The target is an HrpB1 family type III secretion system apparatus protein from Paraburkholderia.

Target sequence: MPTIQCSATVLDAFLSVFSGGMRIGAQADLDDMLLALRTWQPDSPLADVLEARLHISRTDWREAAQLLRQVSDRYAGLPIVSALHGLCLFMLRDDEWRRLGAQVLESGNQTAIAIVGRFLGVTIEPGAHPSLLAERVTEAVHA

Starting minibinder sequence: MTKEEKEEIKKEIEKEFELYKLIHKIAKRLYKKAKKKGNKKAIEFFKKFLKEDKEFIEEMKNIIKEKLKK

Predicted complex (target, then binder):
Amino acid sequence: MPTIQCSATVLDAFLSVFSGGMRIGAQADLDDMLLALRTWQPDSPLADVLEARLHISRTDWREAAQLLRQVSDRYAGLPIVSALHGLCLFMLRDDEWRRLGAQVLESGNQTAIAIVGRFLGVTIEPGAHPSLLAERVTEAVHA
Amino acid sequence: MTKEEKEEIKKEIEKEFELYKLIHKIAKRLYKKAKKKGNKKAIEFFKKFLKEDKEFIEEMKNIIKEKLKK
Repeated sequence: MPTIQCSATVLDAFLSVFSGGMRIGAQADLDDMLLALRTWQPDSPLADVLEARLHISRTDWREAAQLLRQVSDRYAGLPIVSALHGLCLFMLRDDEWRRLGAQVLESGNQTAIAIVGRFLGVTIEPGAHPSLLAERVTEAVHA
Repeated sequence: MTKEEKEEIKKEIEKEFELYKLIHKIAKRLYKKAKKKGNKKAIEFFKKFLKEDKEFIEEMKNIIKEKLKK
């Protein structure tokens, strides 16, 4: 991808409109956007991740988990994907979510750790040190 | 910059502009759907997005113009 400023701005606009479409449940328009994104960035996991998030928003946990597993098979080392996959497995009561939670913790990715903490009900004070979140999530994953 | 590099950059810019035009078209459709559904948060979101569109397009044209100079 060329490193021109309009590319980043176009992606920001895409994600903003996609999020708005999710808010109103505009499935056909979101499908159009996903097709366009796959055409524009065929070697990126982004379209699949967005589709998985759409499944999650509709509580289609099995569909989301299947897609996130396929992304993990194709793209190694994506902690956010592991965190979302763990969420889906947690909701499906599949204990494998614990292994994914541990992988997320080992990655050190704070956004992914926050996703795991959120579905486990972990809360910390605003402004608390980032290591506190990881500590609390570790306790919850192993409880 | 070589002729081959400039042509490749031009093709990429054209693809991005076509994607942006699609984003704009979909935003207009979503604005109409938000109004039909009465979703106040979505109405305000898309109204703001579409209002900023003209300024955004002019900024993109200038950025593209500058990149193709080199």

Every structure here, and every gain, loss or tie, is a computational estimate rather than a measurement.

## Design 1

Swapping the binder's lysine 33 to tyrosine is predicted to weaken binding. In the starting sequence, which is the working design, Lys33 on helix 1 forms a salt bridge with the target's Asp29. Tyrosine rests against the target's Ile24 instead, and binder Arg29 also loses its bridge to target Asp32. Lost charge pairing probably explains the drop, and lysine stays.

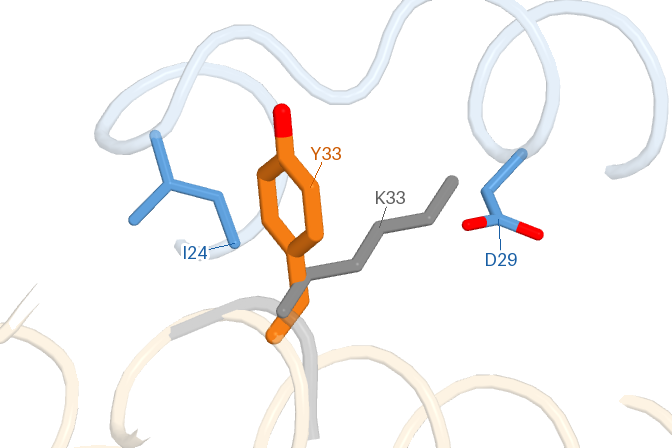
Lysine 33 to tyrosine near target Ile24 and Asp29, with the old side chain gray, the new one orange and target residues blue. The close-ups each come from a single predicted structure, whose polar contacts are dashed; the discussion ignores those that don't recur across predictions.

## Design 2

Glutamate 16 to aspartate, leucine 19 to isoleucine, leucine 30 to methionine and lysine 67 to leucine together likely leave complex formation unaffected. Asp16 keeps a hydrogen bond to the target's Ser7, and Ile19 still meets its Val10 and Trp40. Met30 extends to target Val17 and Ala26, while Leu67 makes no lasting contact. The interface chemistry is largely preserved, and the working design stands.

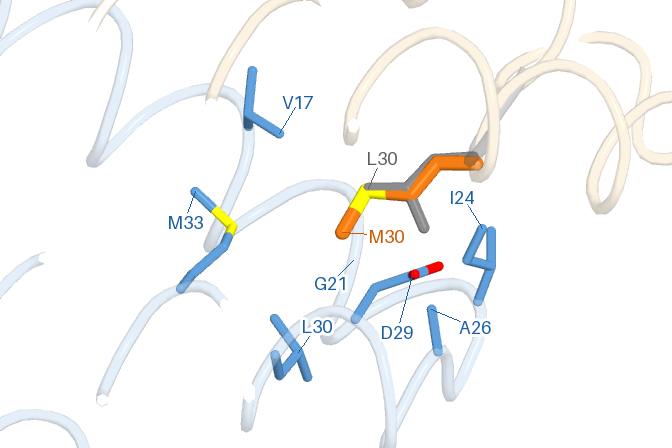
Leucine 30 to methionine among target Val17, Gly21, Ile24, Ala26 and Asp29.

## Design 3

Lysine 67 to leucine alone makes for a much worse predicted binder. Lys67, at the end of helix 2, only grazes the target's Thr3. With leucine, the binder shifts and its Asn39 leaves target Ile24. These contacts do not explain so large a drop, especially as design 2 tolerates the same swap. It is discarded.

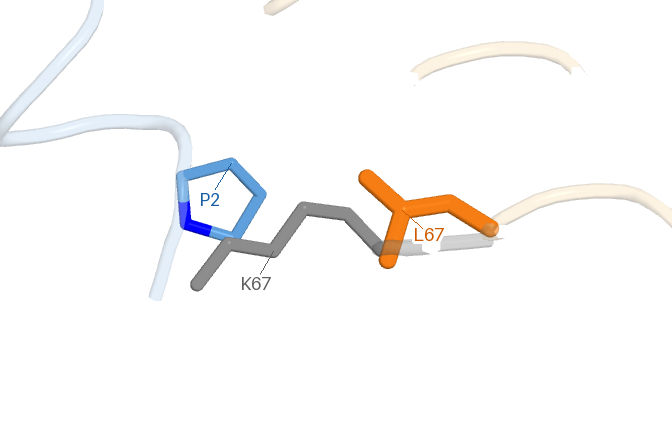
Lysine 67 to leucine near target Pro2, with the old binder overlaid on the new pose.

## Design 4

Glutamate 12 to proline, leucine 19 to phenylalanine, lysine 37 to arginine and phenylalanine 56 to methionine leave modelled binding about unchanged. Phe19 adds the target's Phe14, Ala36 and Leu37 to leucine's contacts. Arg37 retains a hydrogen bond to the backbone of target Ile24, Met56 stays on target Thr9, and position 12 remains off the interface. The extra packing brings no net gain in this combination, and none is kept.

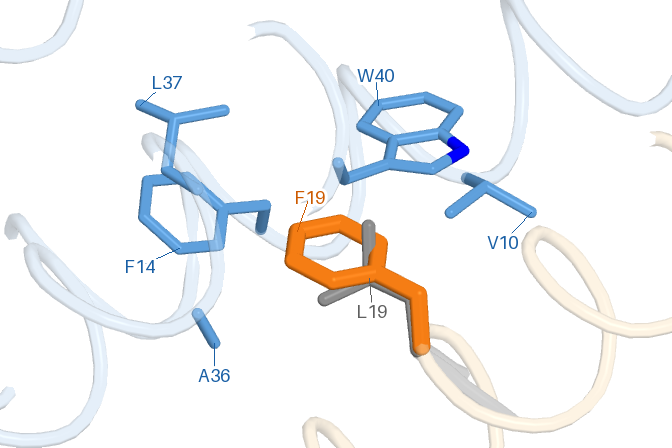
Leucine 19 to phenylalanine among target Val10, Phe14, Ala36, Leu37 and Trp40.

## Design 5

Leucine 30 to alanine likely disfavors complex formation. From helix 1, leucine covers the target's Gly21, Ile24 and Asp29, whereas alanine only brushes Ile24. Glycine leaves room on a helix surface, and a methyl group seems too small to fill it. Leucine stays.

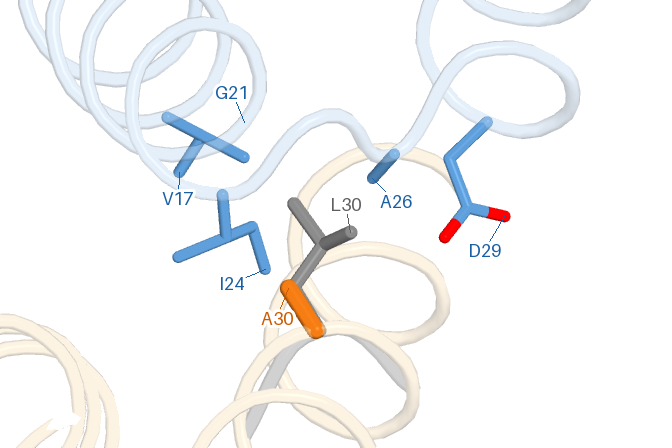
Leucine 30 to alanine facing target Gly21, Ile24 and Asp29.

## Design 6

Against the target, lysine 33 to glutamate makes for a worse predicted binder. The salt bridge to target Asp29 gives way to two negative charges close together. Taken with the tyrosine result, this suggests that the site prefers a positive partner, so lysine is retained.

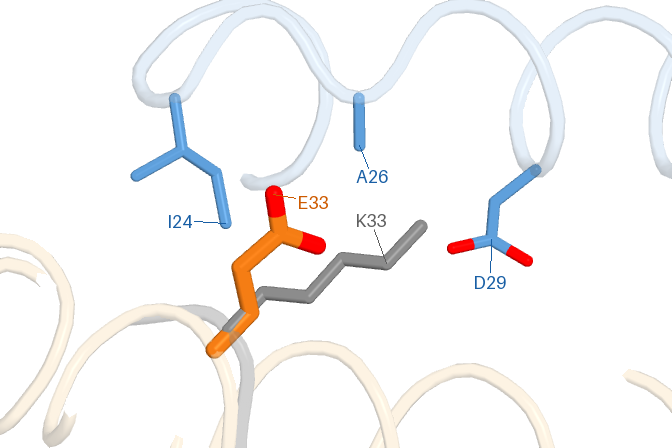
Lysine 33 to glutamate near target Ile24, Ala26 and Asp29.

## Design 7

Asparagine 39 to methionine leaves predicted binding about the same. Either side chain reaches from the binder's loop to the target's Ile24, and binder Ala42 and Phe46 now touch that residue too. More nonpolar contact at this edge appears to add little, and the swap is not adopted.

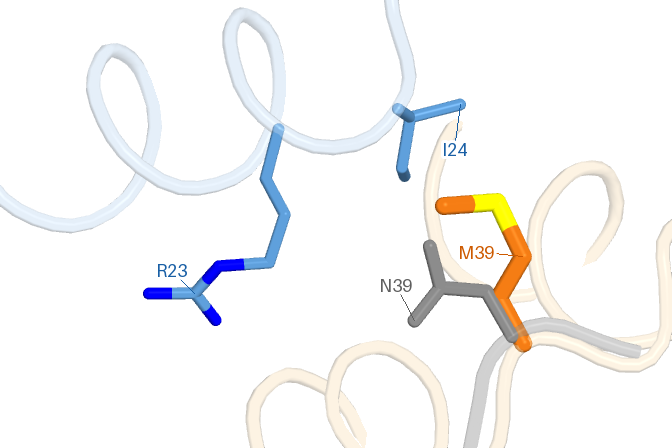
Asparagine 39 to methionine beside target Arg23 and Ile24.

## Design 8

Glutamate 16 to arginine, phenylalanine 45 to methionine, phenylalanine 46 to arginine and lysine 67 to glutamine likely disfavor complex formation strongly. The model cannot place this binder reliably, so its contacts are unknown. Phe46 normally lies on the target's Val17 and Gly20, where a charge could be costly, but no swap can be singled out. All are dropped.

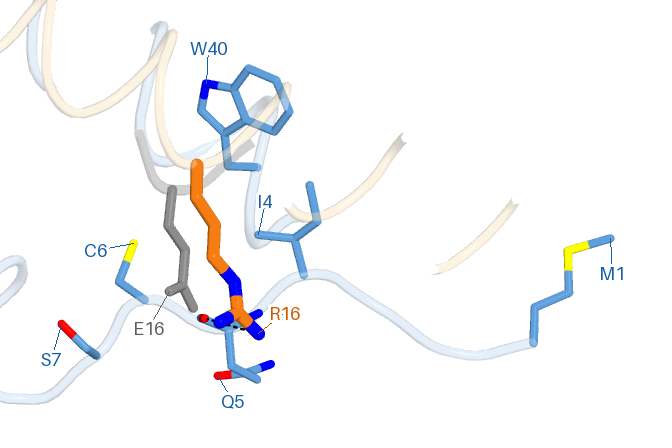
Glutamate 16 to arginine with target Ile4, Gln5, Cys6, Ser7 and Trp40.

## Design 9

Isoleucine 23 to phenylalanine, alanine 27 to arginine, alanine 34 to proline and phenylalanine 49 to methionine make for a far worse predicted binder. Again, no trustworthy arrangement emerges. In the working design, Ile23, Ala27 and Phe49 all converge on the target's Val17. Crowding that spot, or distorting helix 1 with proline, could be responsible. The set is discarded.

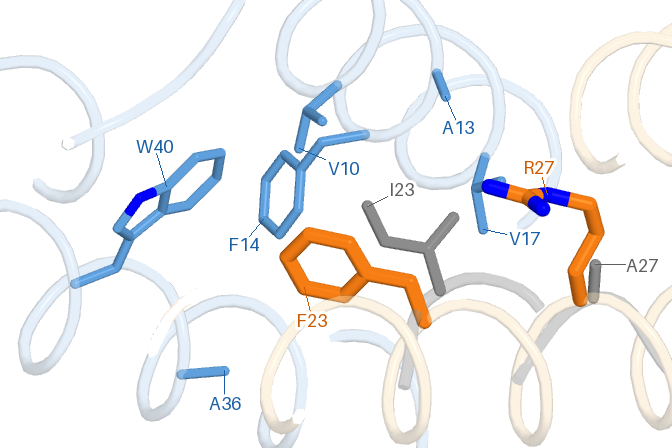
Isoleucine 23 to phenylalanine and alanine 27 to arginine near target Ala13, Phe14 and Val17.

## Design 10

Glutamate 16 to tryptophan, isoleucine 23 to valine, asparagine 39 to leucine and glutamate 59 to histidine leave computed binding essentially unchanged. Trp16 gives up the hydrogen bond to target Ser7 but spreads over Val10, Leu11 and Gln41, which may compensate. Val23 and Leu39 keep their predecessors' partners, and His59 just skims target Gln5. The working design remains.

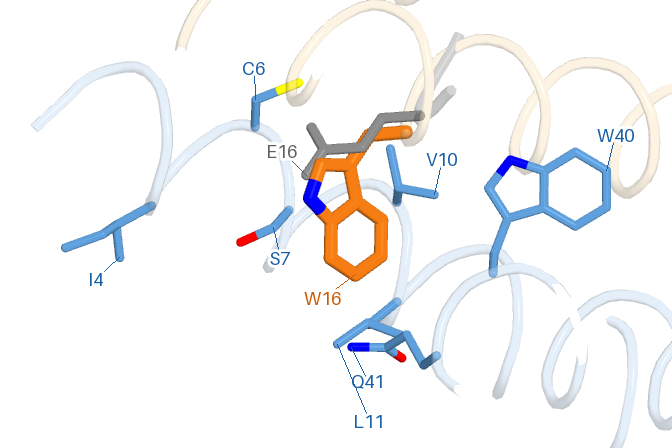
Glutamate 16 to tryptophan among target Ser7, Val10, Leu11 and Gln41.

## Design 11

Leucine 19 to glutamine, lysine 33 to phenylalanine, phenylalanine 45 to methionine and phenylalanine 46 to valine likely disfavor complex formation. The binder moves, although Gln19 stays on target Val10 and Trp40, and Met45 on target Gly20. Phe33 cannot form a salt bridge with the target's Asp29, and Val46 loses hold of its Val17 and Gly20. Either loss could contribute, and nothing carries forward.

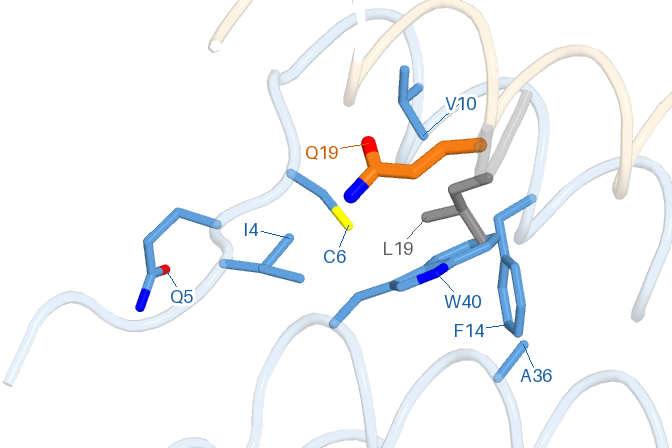
Leucine 19 to glutamine near target Val10, Phe14 and Trp40.

## Design 12

Isoleucine 26 to tryptophan, arginine 29 to asparagine, phenylalanine 46 to aspartate and methionine 60 to glutamine make for a worse predicted binder. In a shifted pose, Trp26 reaches beyond the target's Met33 to Phe14, Asp32, Ala36 and Trp40. However, Asn29 trades salt bridges with target Asp29 and Asp32 for a hydrogen bond to Asp29. Binder residues 45, 46 and 60 on helix 2 all disengage. These losses seem to outweigh the larger ring, and the set is dropped.

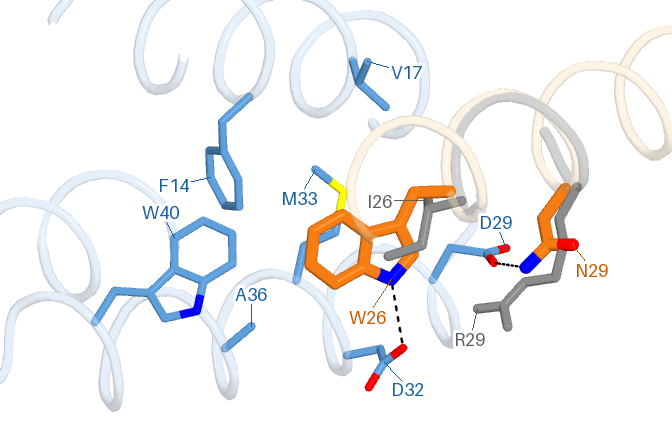
Isoleucine 26 to tryptophan and arginine 29 to asparagine near target Phe14, Asp29, Asp32, Met33 and Trp40.

## Design 13

Glutamate 16 to leucine, tyrosine 20 to phenylalanine, lysine 37 to glutamate and phenylalanine 45 to methionine leave predicted binding roughly level. Leu16 replaces hydrogen bonding with added packing against target Cys6 and Val10. Phe20 still sits on target Ala13, and Met45 on target Gly20. Glu37 loses the backbone bond to target Ile24, suggesting that this bond is dispensable. None is adopted.

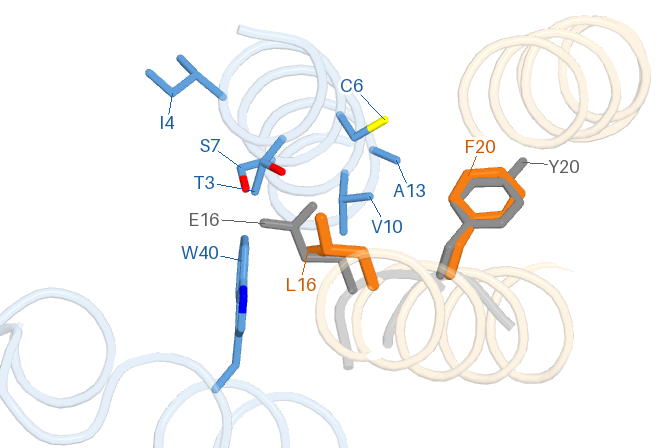
Glutamate 16 to leucine and tyrosine 20 to phenylalanine near target Cys6, Ser7, Val10, Ala13 and Trp40.

## Design 14

Tyrosine 20 to methionine likely favors complex formation. From helix 1, tyrosine packs only against the target's Ala13, while methionine also reaches Thr9 and Val10. A flexible nonpolar chain probably follows this stretch of target helix better than a rigid ring does. Met20 joins the working design.

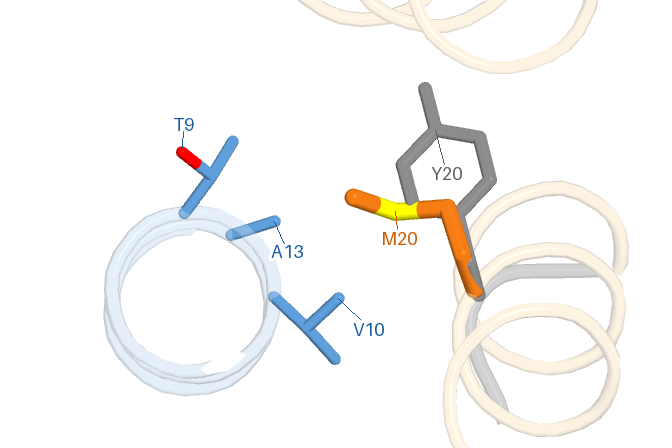
Tyrosine 20 to methionine against target Thr9, Val10 and Ala13.

## Design 15

Lysine 15 to aspartate, glutamate 16 to aspartate, leucine 19 to alanine and aspartate 53 to asparagine make for a better predicted binder than the Met20 design. Position 15 moves from the target's Trp40 to its Ile4. Asp16 preserves the hydrogen bonds to target Ser7 and gains Val10. Ala19 leaves Val10 but keeps Trp40, which binder Leu22 now also touches, while Asn53 stays off the interface.

Shorter side chains may let helix 1 settle more comfortably, though no single swap can take the credit. All four enter the working design.

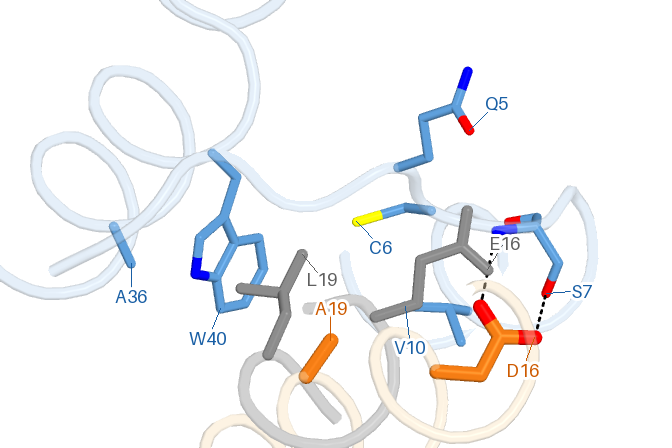
Glutamate 16 to aspartate and leucine 19 to alanine near target Ser7, Val10 and Trp40.

## Design 16

Leucine 30 to methionine leaves modelled binding about unchanged from the new working design. Methionine keeps target Gly21 and Asp29 and exchanges Ile24 for Val17 and Ala26. Unlike alanine, both side chains appear large enough to fill this space. Leucine stays.

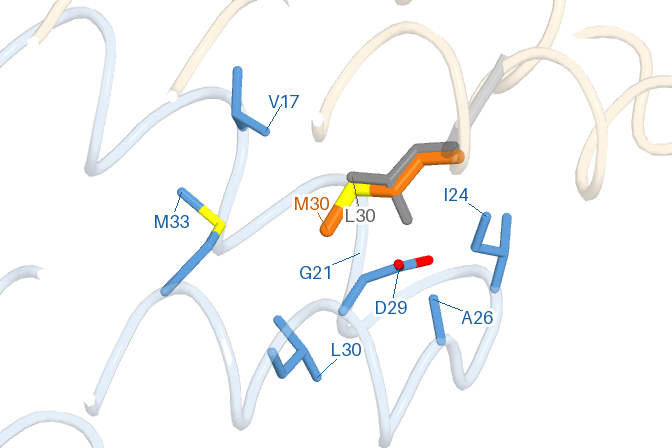
Leucine 30 to methionine facing target Val17, Gly21, Ile24, Ala26 and Asp29.

## Design 17

Phenylalanine 45 to histidine likely leaves complex formation unaffected. Both rings rest on the target's Ser16, and histidine adds hydrogen bonds to its side chain and backbone. These may merely replace bonds to water, and phenylalanine is retained.

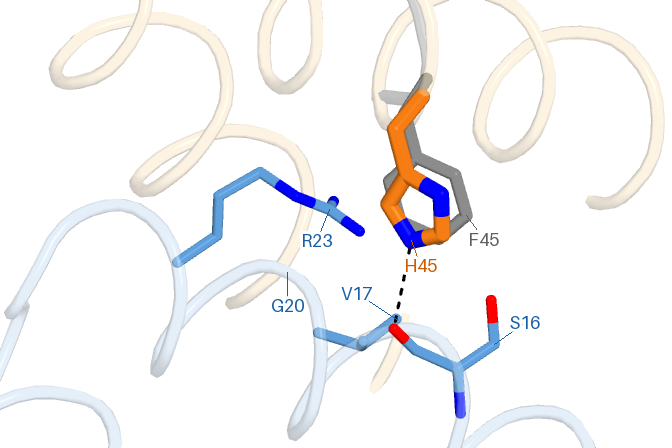
Phenylalanine 45 to histidine near target Ser16, Val17, Gly20 and Arg23.

## The resulting binder

Design 15 is the best overall, with a confidently modelled interface and far better predicted binding than the start. It carries Asp15, Asp16, Ala19, Met20 and Asn53.

Final sequence: MTKEEKEEIKKEIEDDFEAMKLIHKIAKRLYKKAKKKGNKKAIEFFKKFLKENKEFIEEMKNIIKEKLKK

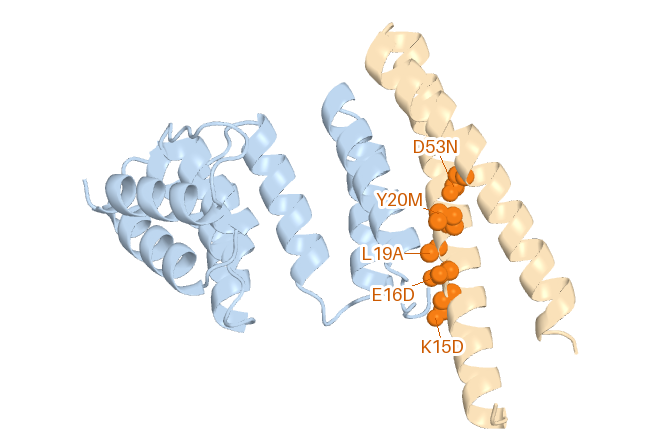
The final complex, with the target pale blue, the binder pale orange and side chains that differ from the start as orange spheres.

The predictions favor nonpolar coverage of the target helix from Thr9 to Ile24. The binder supplies it with flexible Met20, compact Ile23 and Ala27, leucine or methionine at 30, and Phe46, Phe49 and Phe56. They also favor positive charge facing target Asp29 and Asp32, from binder Lys33 and probably Arg29. Near target Ser7 and Trp40, short Asp16 and Ala19 do well as part of a set, although larger residues are tolerated in other combinations. Binder positions 39 and 45 accept either polar or nonpolar side chains.

The predictions argue against shrinking binder position 30, removing the positive charge at 33 or, for unclear reasons, placing leucine alone at 67. Replacing Phe46 and crowding target Val17 also look risky, though that evidence comes only from combined swaps.